Shaping a minibinder against a t-SNARE coiled-coil protein

The starting design is a 93-residue minibinder that lays its first helix along a helical face of the target, a t-SNARE coiled-coil homology domain-containing protein. Its fourth helix adds a smaller contact. Every structure and binding effect here is computed, and none is measured.

Target sequence: MSEVEKTQLDYFRDVTSQLKEMRHYAQNNTETLSAQWLAFDAGEYKHKEFADQINTLLNEQGKLLDNIDATIQNIDIEINHQEQES

Starting design: SKEREKIKEEFKQRINRSLFLAENKKRKGINPENAQELIDLFKTLKSQVEVGDPDGAQKTIDKIAKKAPLVFPPTLADLIEKALQDKLDELKQ

Predicted structure:
């Protein structure tokens, strides 16, 4: 029985699936960080420096989300291109 | 004035963070119809802050206060309401 080899396109699809899962976790992180930011900015335990530090983390999560989306799109474009040529 | 514009900017930041919370709940499928209503309310509130409609903003915050507990845990819903009301009170002063 021959081993079933993973094609390049199969691996591309695996990576986009993994990136979508990572995107889901980044969205959850941003939700948690947003609640923490509100608590430090406006809550009972108000703390400006910590609110500013959380805001920096929120900005980095936003960049990560944008970059994940761009990477998924680029991989999907290549998958579609190769499928049309085959 | 510069102080008034700073208050507006801080208000919009609180609205944007709250808006993201509601958008994320909708993406997760958590009470998505109520989450969409909150999204629309936060966007309306941001517009009211930008154009200087404090009476409209108060009504919108009151609607947010009623809808937010349907989507968020009670402590987070209360925090959102307090955060927005405090900024509206500063802006009306």
């Amino acid at each position: 029985m021959s081993e079933v080899e993973k094609t390049q396109l199969d691996y591309f699809r695996d990576v986009t699936s993994q990136l979508k899962e990572m995107r889901h976790y980044a969205q959850n992180n941003t939700e948690t960080l947003s609640a923490q930011w509100l608590a430090f900015d406006a809550g009972e335990y108000k703390h400006k420096e910590f609110a500013d530090q959380i805001n920096t983390l929120l900005n980095e999560q936003g960049k990560l989300l944008d970059n994940i989306d761009a990477t998924i799109q680029n991989i999907d474009i290549e998958i579609n291109h190769q499928e049309q040529e085959s | 004035s510069k102080e008034r514009e700073k208050i507006k900017e801080e208000f919009k930041q609180r609205i944007n963070r709250s808006l993201f919370l509601a958008e994320n709940k909708k993406r997760k499928g958590i009470n998505p119809e109520n989450a969409q209503e909150l999204i629309d309310l936060f966007k309306t509130l941001k517009s009211q802050v930008e154009v200087g409609d404090p009476d409209g903003a108060q009504k919108t915050i009151d609607k947010i206060a009623k809808k937010a507990p349907l989507v968020f845990p009670p402590t987070l819903a209360d925090l959102i309401e307090k955060a927005l009301q405090d900024k509206l009170d500063e802006l009306k002063q």

Swaps are always in the binder, and each candidate is compared with the running best, initially the starting design.

What happens with Arg14 to Leu together with Lys25 to Ile? Arg14 rests on the target's Trp37, Leu38 and Ala42 and bonds to Asp41, while Lys25 forms a salt bridge with its Glu31. Prediction: the modelled interaction gets weaker, and no reliable pose emerges. Hydrophobic side chains cannot replace two salt bridges, though neither swap can be blamed alone.

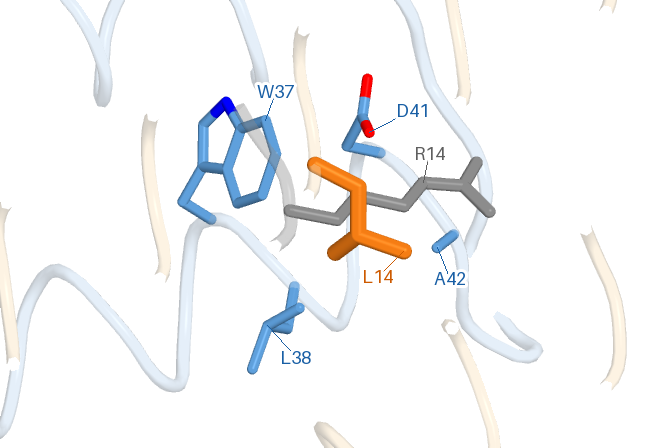
Arg14 to Leu near the target's Trp37, Leu38, Asp41 and Ala42, with the old side chain gray, the new one orange and target residues blue. Each close-up shows one of several predicted models, with close polar atoms joined by dashes; the text goes by what most predictions agree on, which may be fewer bonds.

Lys28 hydrogen-bonds to the target's Asn28 and pairs with its Glu31. How does Lys28 to Ala fare? Prediction: it scores below the running best, with its placement uncertain. Alanine can make neither polar link, which probably explains the drop.

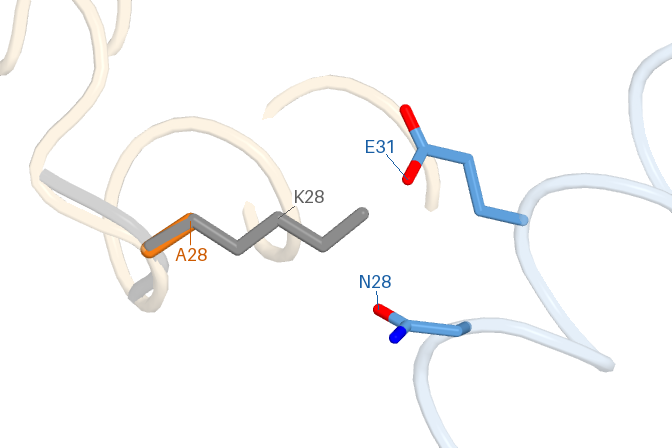
Lys28 to Ala, laid onto the earlier design's pose, beside the target's Asn28 and Glu31.

Asn24 touches and hydrogen-bonds to the target's Glu31. What about Asn24 to Lys? Prediction: the candidate is far less likely to bind, by the model, and finds no dependable position. Despite the acid nearby, a long cation may be crowded among the binder's Lys25, Arg27 and Lys28.

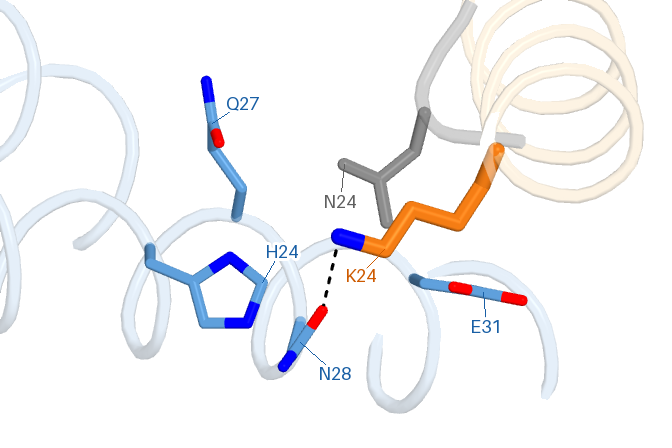
Asn24 to Lys, with the target's His24, Gln27, Asn28 and Glu31.

What does Gln13 to Glu do, where glutamine lies against the target's Trp37 and hydrogen-bonds to Asn55? Prediction: the effect is negative, and the binding mode is unresolved. Glutamate keeps the shape but trades a hydrogen-bond donor for a negative charge, plausibly unwelcome on this acidic target.

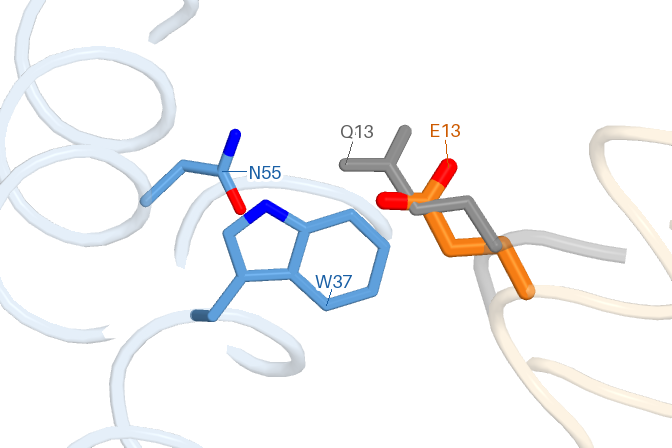
Gln13 to Glu beside the target's Trp37 and Asn55.

Phe20 sits against the target's Thr30. Does Phe20 to Tyr matter? Prediction: the two score about level, so phenylalanine stays. Tyrosine touches Glu31 as well as Thr30, but its hydroxyl gains no hydrogen bond to the target.

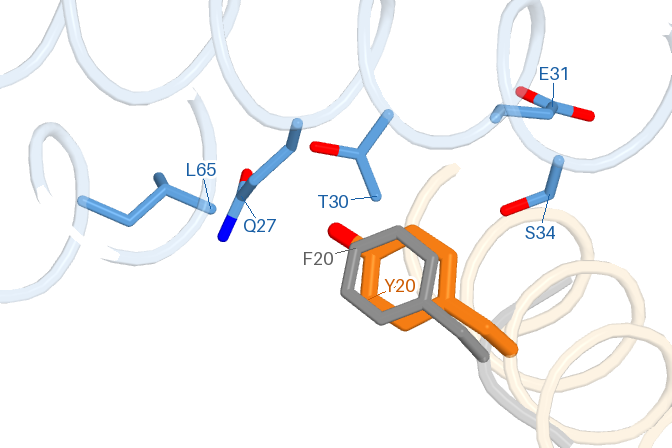
Phe20 to Tyr among the target's Gln27, Thr30, Glu31, Ser34 and Leu65.

What follows from combining Glu10 to Lys with Phe20 to Met? Glu10 has no steady partner, and Phe20 meets the target's Thr30. Prediction: the modelled interaction gets much stronger, and both swaps enter the running best. Lys10 forms a salt bridge with the target's Asp41, while Met20 keeps Thr30. The binder's Leu21 and Leu79 also reach the target's Ala35 and Ala42, respectively. Turning an acid into a base near Asp41 makes chemical sense, but the credit belongs to the pair.

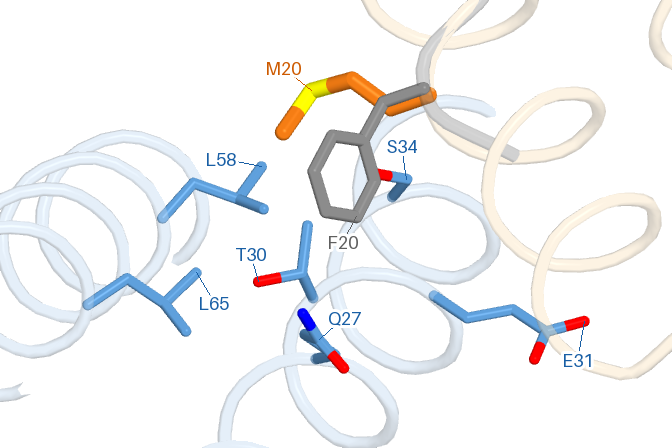
Phe20 to Met, with the target's Gln27, Thr30, Glu31, Ser34, Leu58 and Leu65.

Lys10 now pairs with the target's Asp41, and Ala83, in the fourth helix, just grazes its Leu38 and Ala42. What if Lys10 to Arg comes with Ala83 to Pro? Prediction: this candidate scores far below the running best and has no trustworthy pose. Arginine keeps the charge, whereas proline tends to break helices, so proline is the likelier cause, though untested alone.

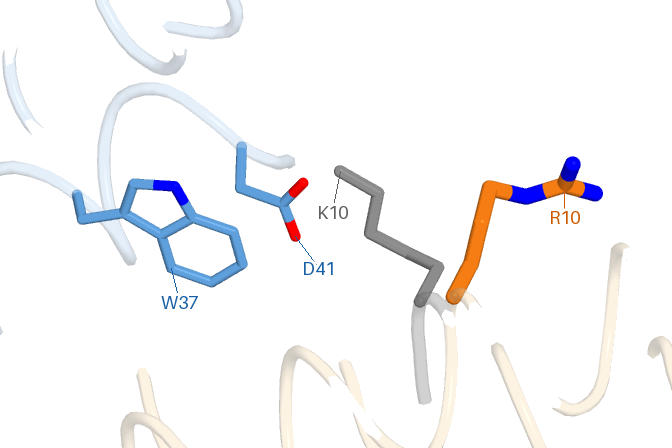
Lys10 to Arg near the target's Trp37 and Asp41.

And Met20 to Ile, where methionine contacts only the target's Thr30? Prediction: the candidate is expected to bind more tightly and becomes the running best. Ile20 covers both Thr30 and Ser34, and the binder's Arg17 gains contact with the target's Ser34 and Leu38. A compact, branched side chain may let the helices settle closer.

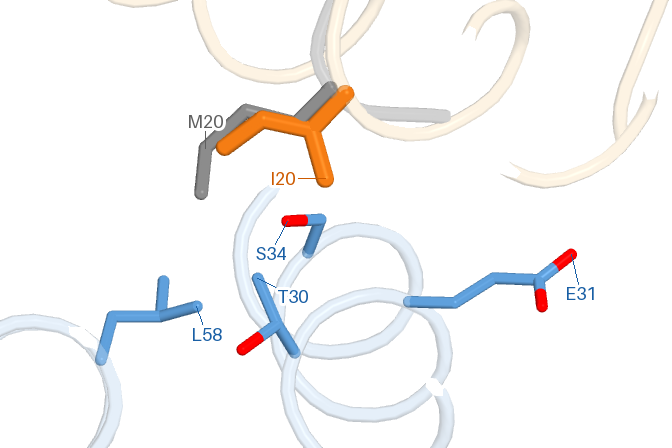
Met20 to Ile beside the target's Thr30, Glu31, Ser34 and Leu58.

Leu79 nestles against the target's Leu38, Ala39 and Ala42. How does Leu79 to Trp compare? Prediction: the effect is strongly negative. Tryptophan keeps Ala39 but shifts toward the target's Gly43, Glu44 and Tyr45. Although the binder's Leu76 picks up the target's Ala35, its Lys10 and Arg14 lose some contacts with Asp41 and Leu38. The large ring seems to wedge the first helix out of place.

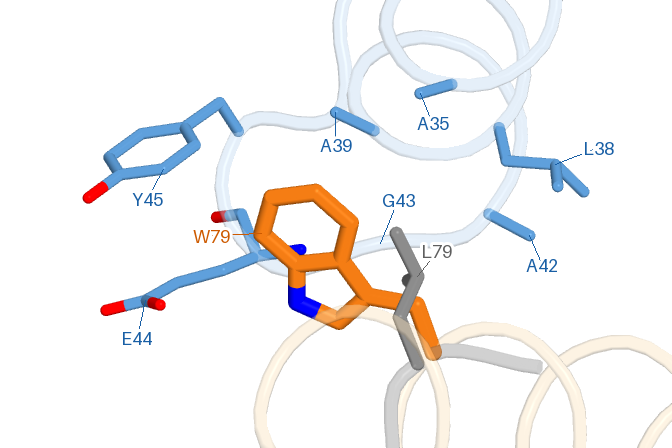
Leu79 to Trp, with the target's Ala35, Leu38, Ala39, Ala42, Gly43, Glu44 and Tyr45.

Arg14 lies on the target's Trp37, Leu38 and Ala42, near Lys46, and holds Asp41 by both a salt bridge and a backbone hydrogen bond. What comes of Arg14 to Lys? Prediction: the modelled interaction gets much weaker, and the model cannot place the binder with confidence. Charge alone appears insufficient, perhaps because arginine's flat, branched tip can pack and make several bonds at once.

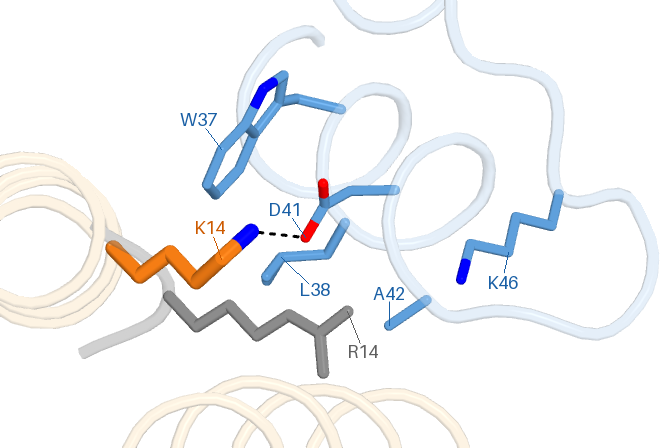
Arg14 to Lys among the target's Trp37, Leu38, Asp41, Ala42 and Lys46.

In the running best, Arg27 hydrogen-bonds to the target's His24, Gln27 and Asn28. Where does Arg27 to Gly land? Prediction: it scores far below. Glycine makes no lasting contact, and the binder's Arg17, Ile20 and Leu21 each lose a partner, though its Asn24 gains a bond to the target's Gln27 backbone. Removing an anchor and making the helix more flexible may both contribute.

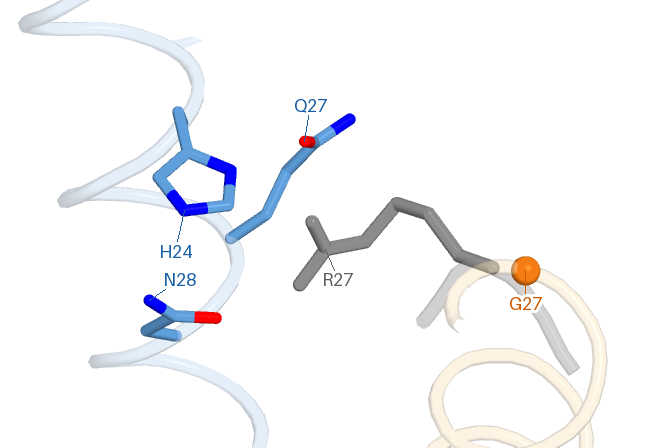
Arg27 to Gly beside the target's His24, Gln27 and Asn28.

Asn24 at this stage simply leans on the target's Glu31. What does Asn24 to Ala change? Prediction: binding is essentially unchanged in the model, and asparagine is kept. Alanine still touches Glu31, although the binder's Lys25 loses its salt bridge and Arg27 two hydrogen bonds. The contacts do not explain why those losses cost so little.

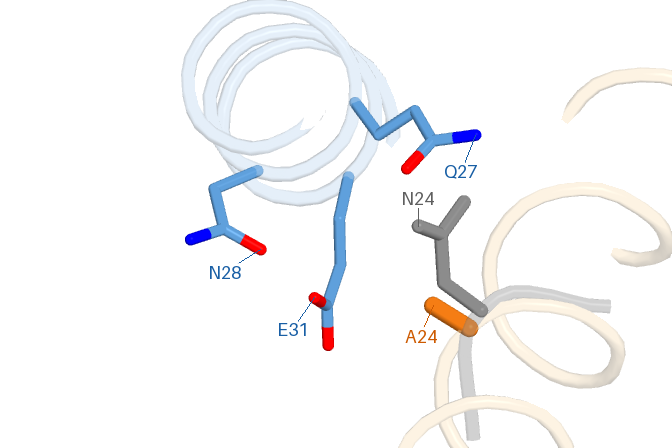
Asn24 to Ala near the target's Gln27, Asn28 and Glu31.

Arg17 spans the target's Ser34, Trp37, Leu38 and Leu58 and hydrogen-bonds to Asn55. How about Arg17 to Lys? Prediction: the candidate is more likely to bind, by the model, and takes over as the running best. Lysine keeps all the same partners, so they leave the gain unexplained. Its slimmer tip may fit more easily.

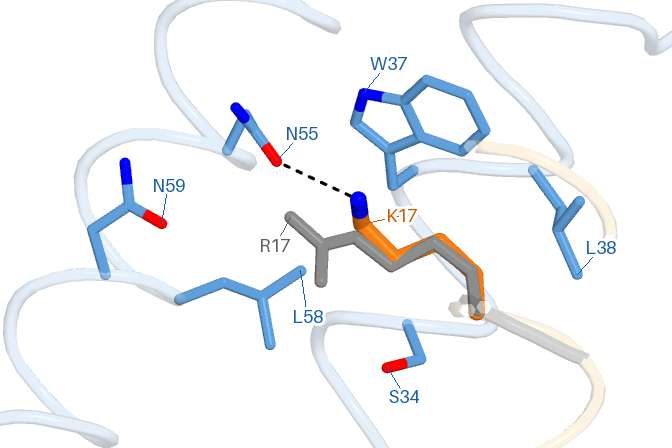
Arg17 to Lys, with the target's Ser34, Trp37, Leu38, Asn55, Leu58 and Asn59.

Lys82, in the fourth helix, hydrogen-bonds to the backbone of the target's Ala42. What is the effect of Lys82 to Met? Prediction: it is about neutral, and lysine remains. Methionine only brushes Ala42, suggesting that this peripheral bond contributes little.

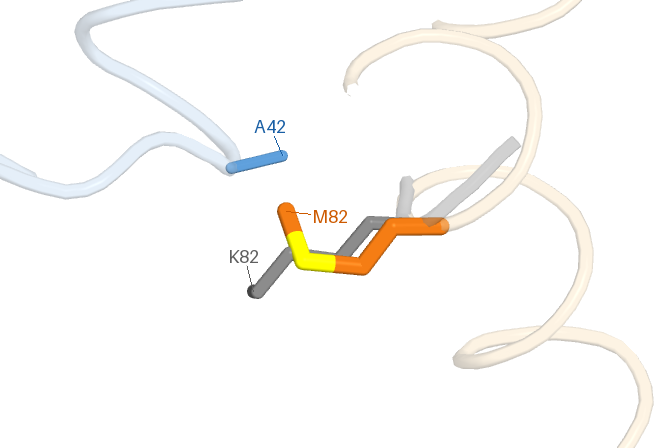
Lys82 to Met beside the target's Ala42.

What about Arg14 to Gln, with arginine still gripping the target's Asp41 and touching Trp37, Leu38 and Ala42? Prediction: the candidate is expected to bind more weakly. Glutamine keeps Trp37, Leu38 and a hydrogen bond to Asp41, but loses the salt bridge and Ala42. The binder's Lys82 also releases Ala42, while its Ile20 gains the target's Leu58. With lysine's result, this suggests that both arginine's shape and its charge count.

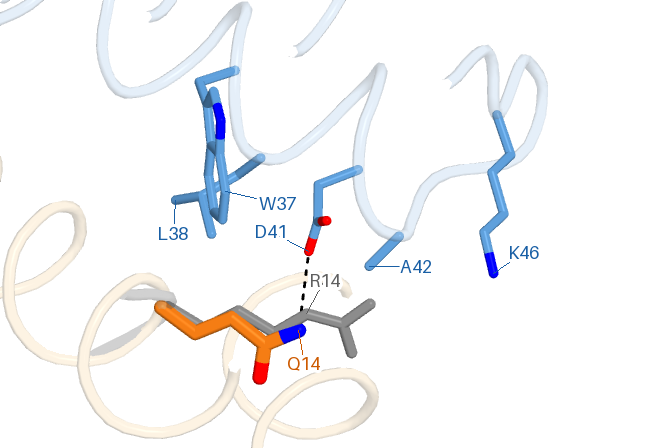
Arg14 to Gln among the target's Trp37, Leu38, Asp41, Ala42 and Lys46.

Arg27 still links the target's His24, Gln27 and Asn28. How does Arg27 to Glu do? Prediction: the modelled interaction gets weaker. Glutamate retains only a hydrogen bond to Gln27. It is shorter and oppositely charged, and apparently preserves too little of the network, though more than glycine does.

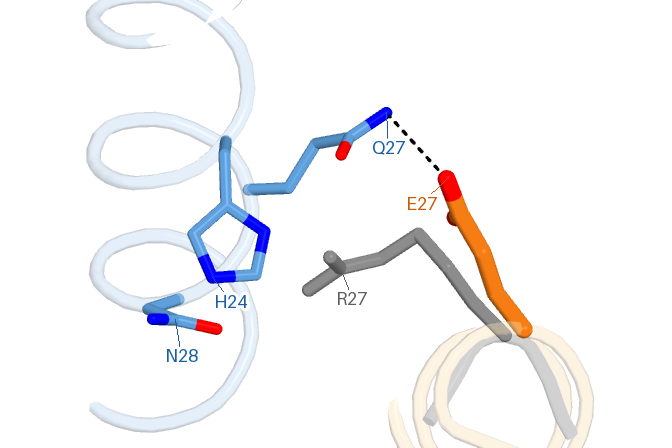
Arg27 to Glu near the target's His24, Gln27 and Asn28.

Lys17 crosses the target's Ser34, Trp37, Leu38 and Leu58 to reach Asn55. What happens with Lys17 to Gln? Prediction: the effect is negative, by a wide margin. Glutamine keeps the first three and hydrogen-bonds to Ser34, but loses Leu58 and Asn55. The site seems to want the reach, and perhaps the charge, that lysine and arginine share.

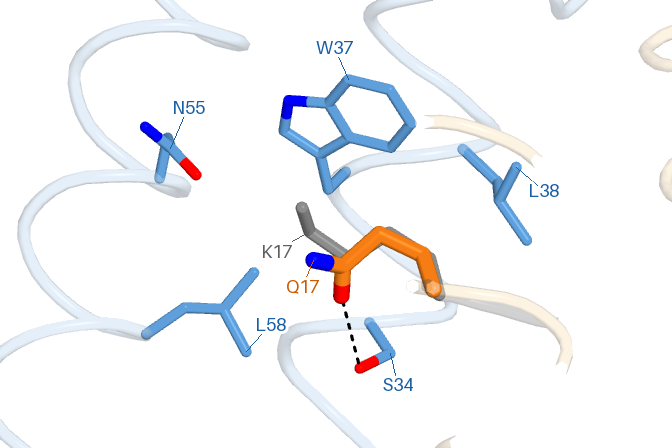
Lys17 to Gln, with the target's Ser34, Trp37, Leu38, Asn55 and Leu58.

The overall best carries Glu10 to Lys, Arg17 to Lys and Phe20 to Ile. It scores far above the starting design, with a confidently modelled interface.

Final design: SKEREKIKEKFKQRINKSLILAENKKRKGINPENAQELIDLFKTLKSQVEVGDPDGAQKTIDKIAKKAPLVFPPTLADLIEKALQDKLDELKQ

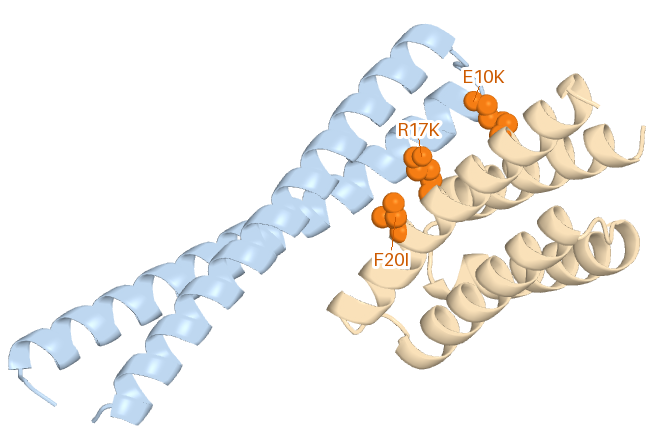
The whole final complex, with the target pale blue, the binder pale orange and side chains that differ from the start as orange spheres.

So what does this target want? The predictions favor a helix with basic side chains facing two target acids. At Asp41 these are the binder's Arg14 and probably Lys10, and at Glu31 they are Lys28 and, less certainly, Lys25. The binder's Arg27 ties into the polar patch formed by the target's His24, Gln27 and Asn28.

Between those anchors, the model prefers a long, slim lysine at binder position 17, crossing the target's Trp37 toward Asn55, and a compact hydrophobe such as isoleucine at 20. Neutral glutamine suits position 13, and leucine at 79 fits the target's Leu38, Ala39 and Ala42. Position 24 tolerates alanine, and 82 tolerates methionine.

The predictions argue against acids at binder positions 13 and 27, lysine at 14 or 24, glutamine at 14 or 17, alanine at 28, tryptophan at 79, and glycine or probably proline within the contacting helices.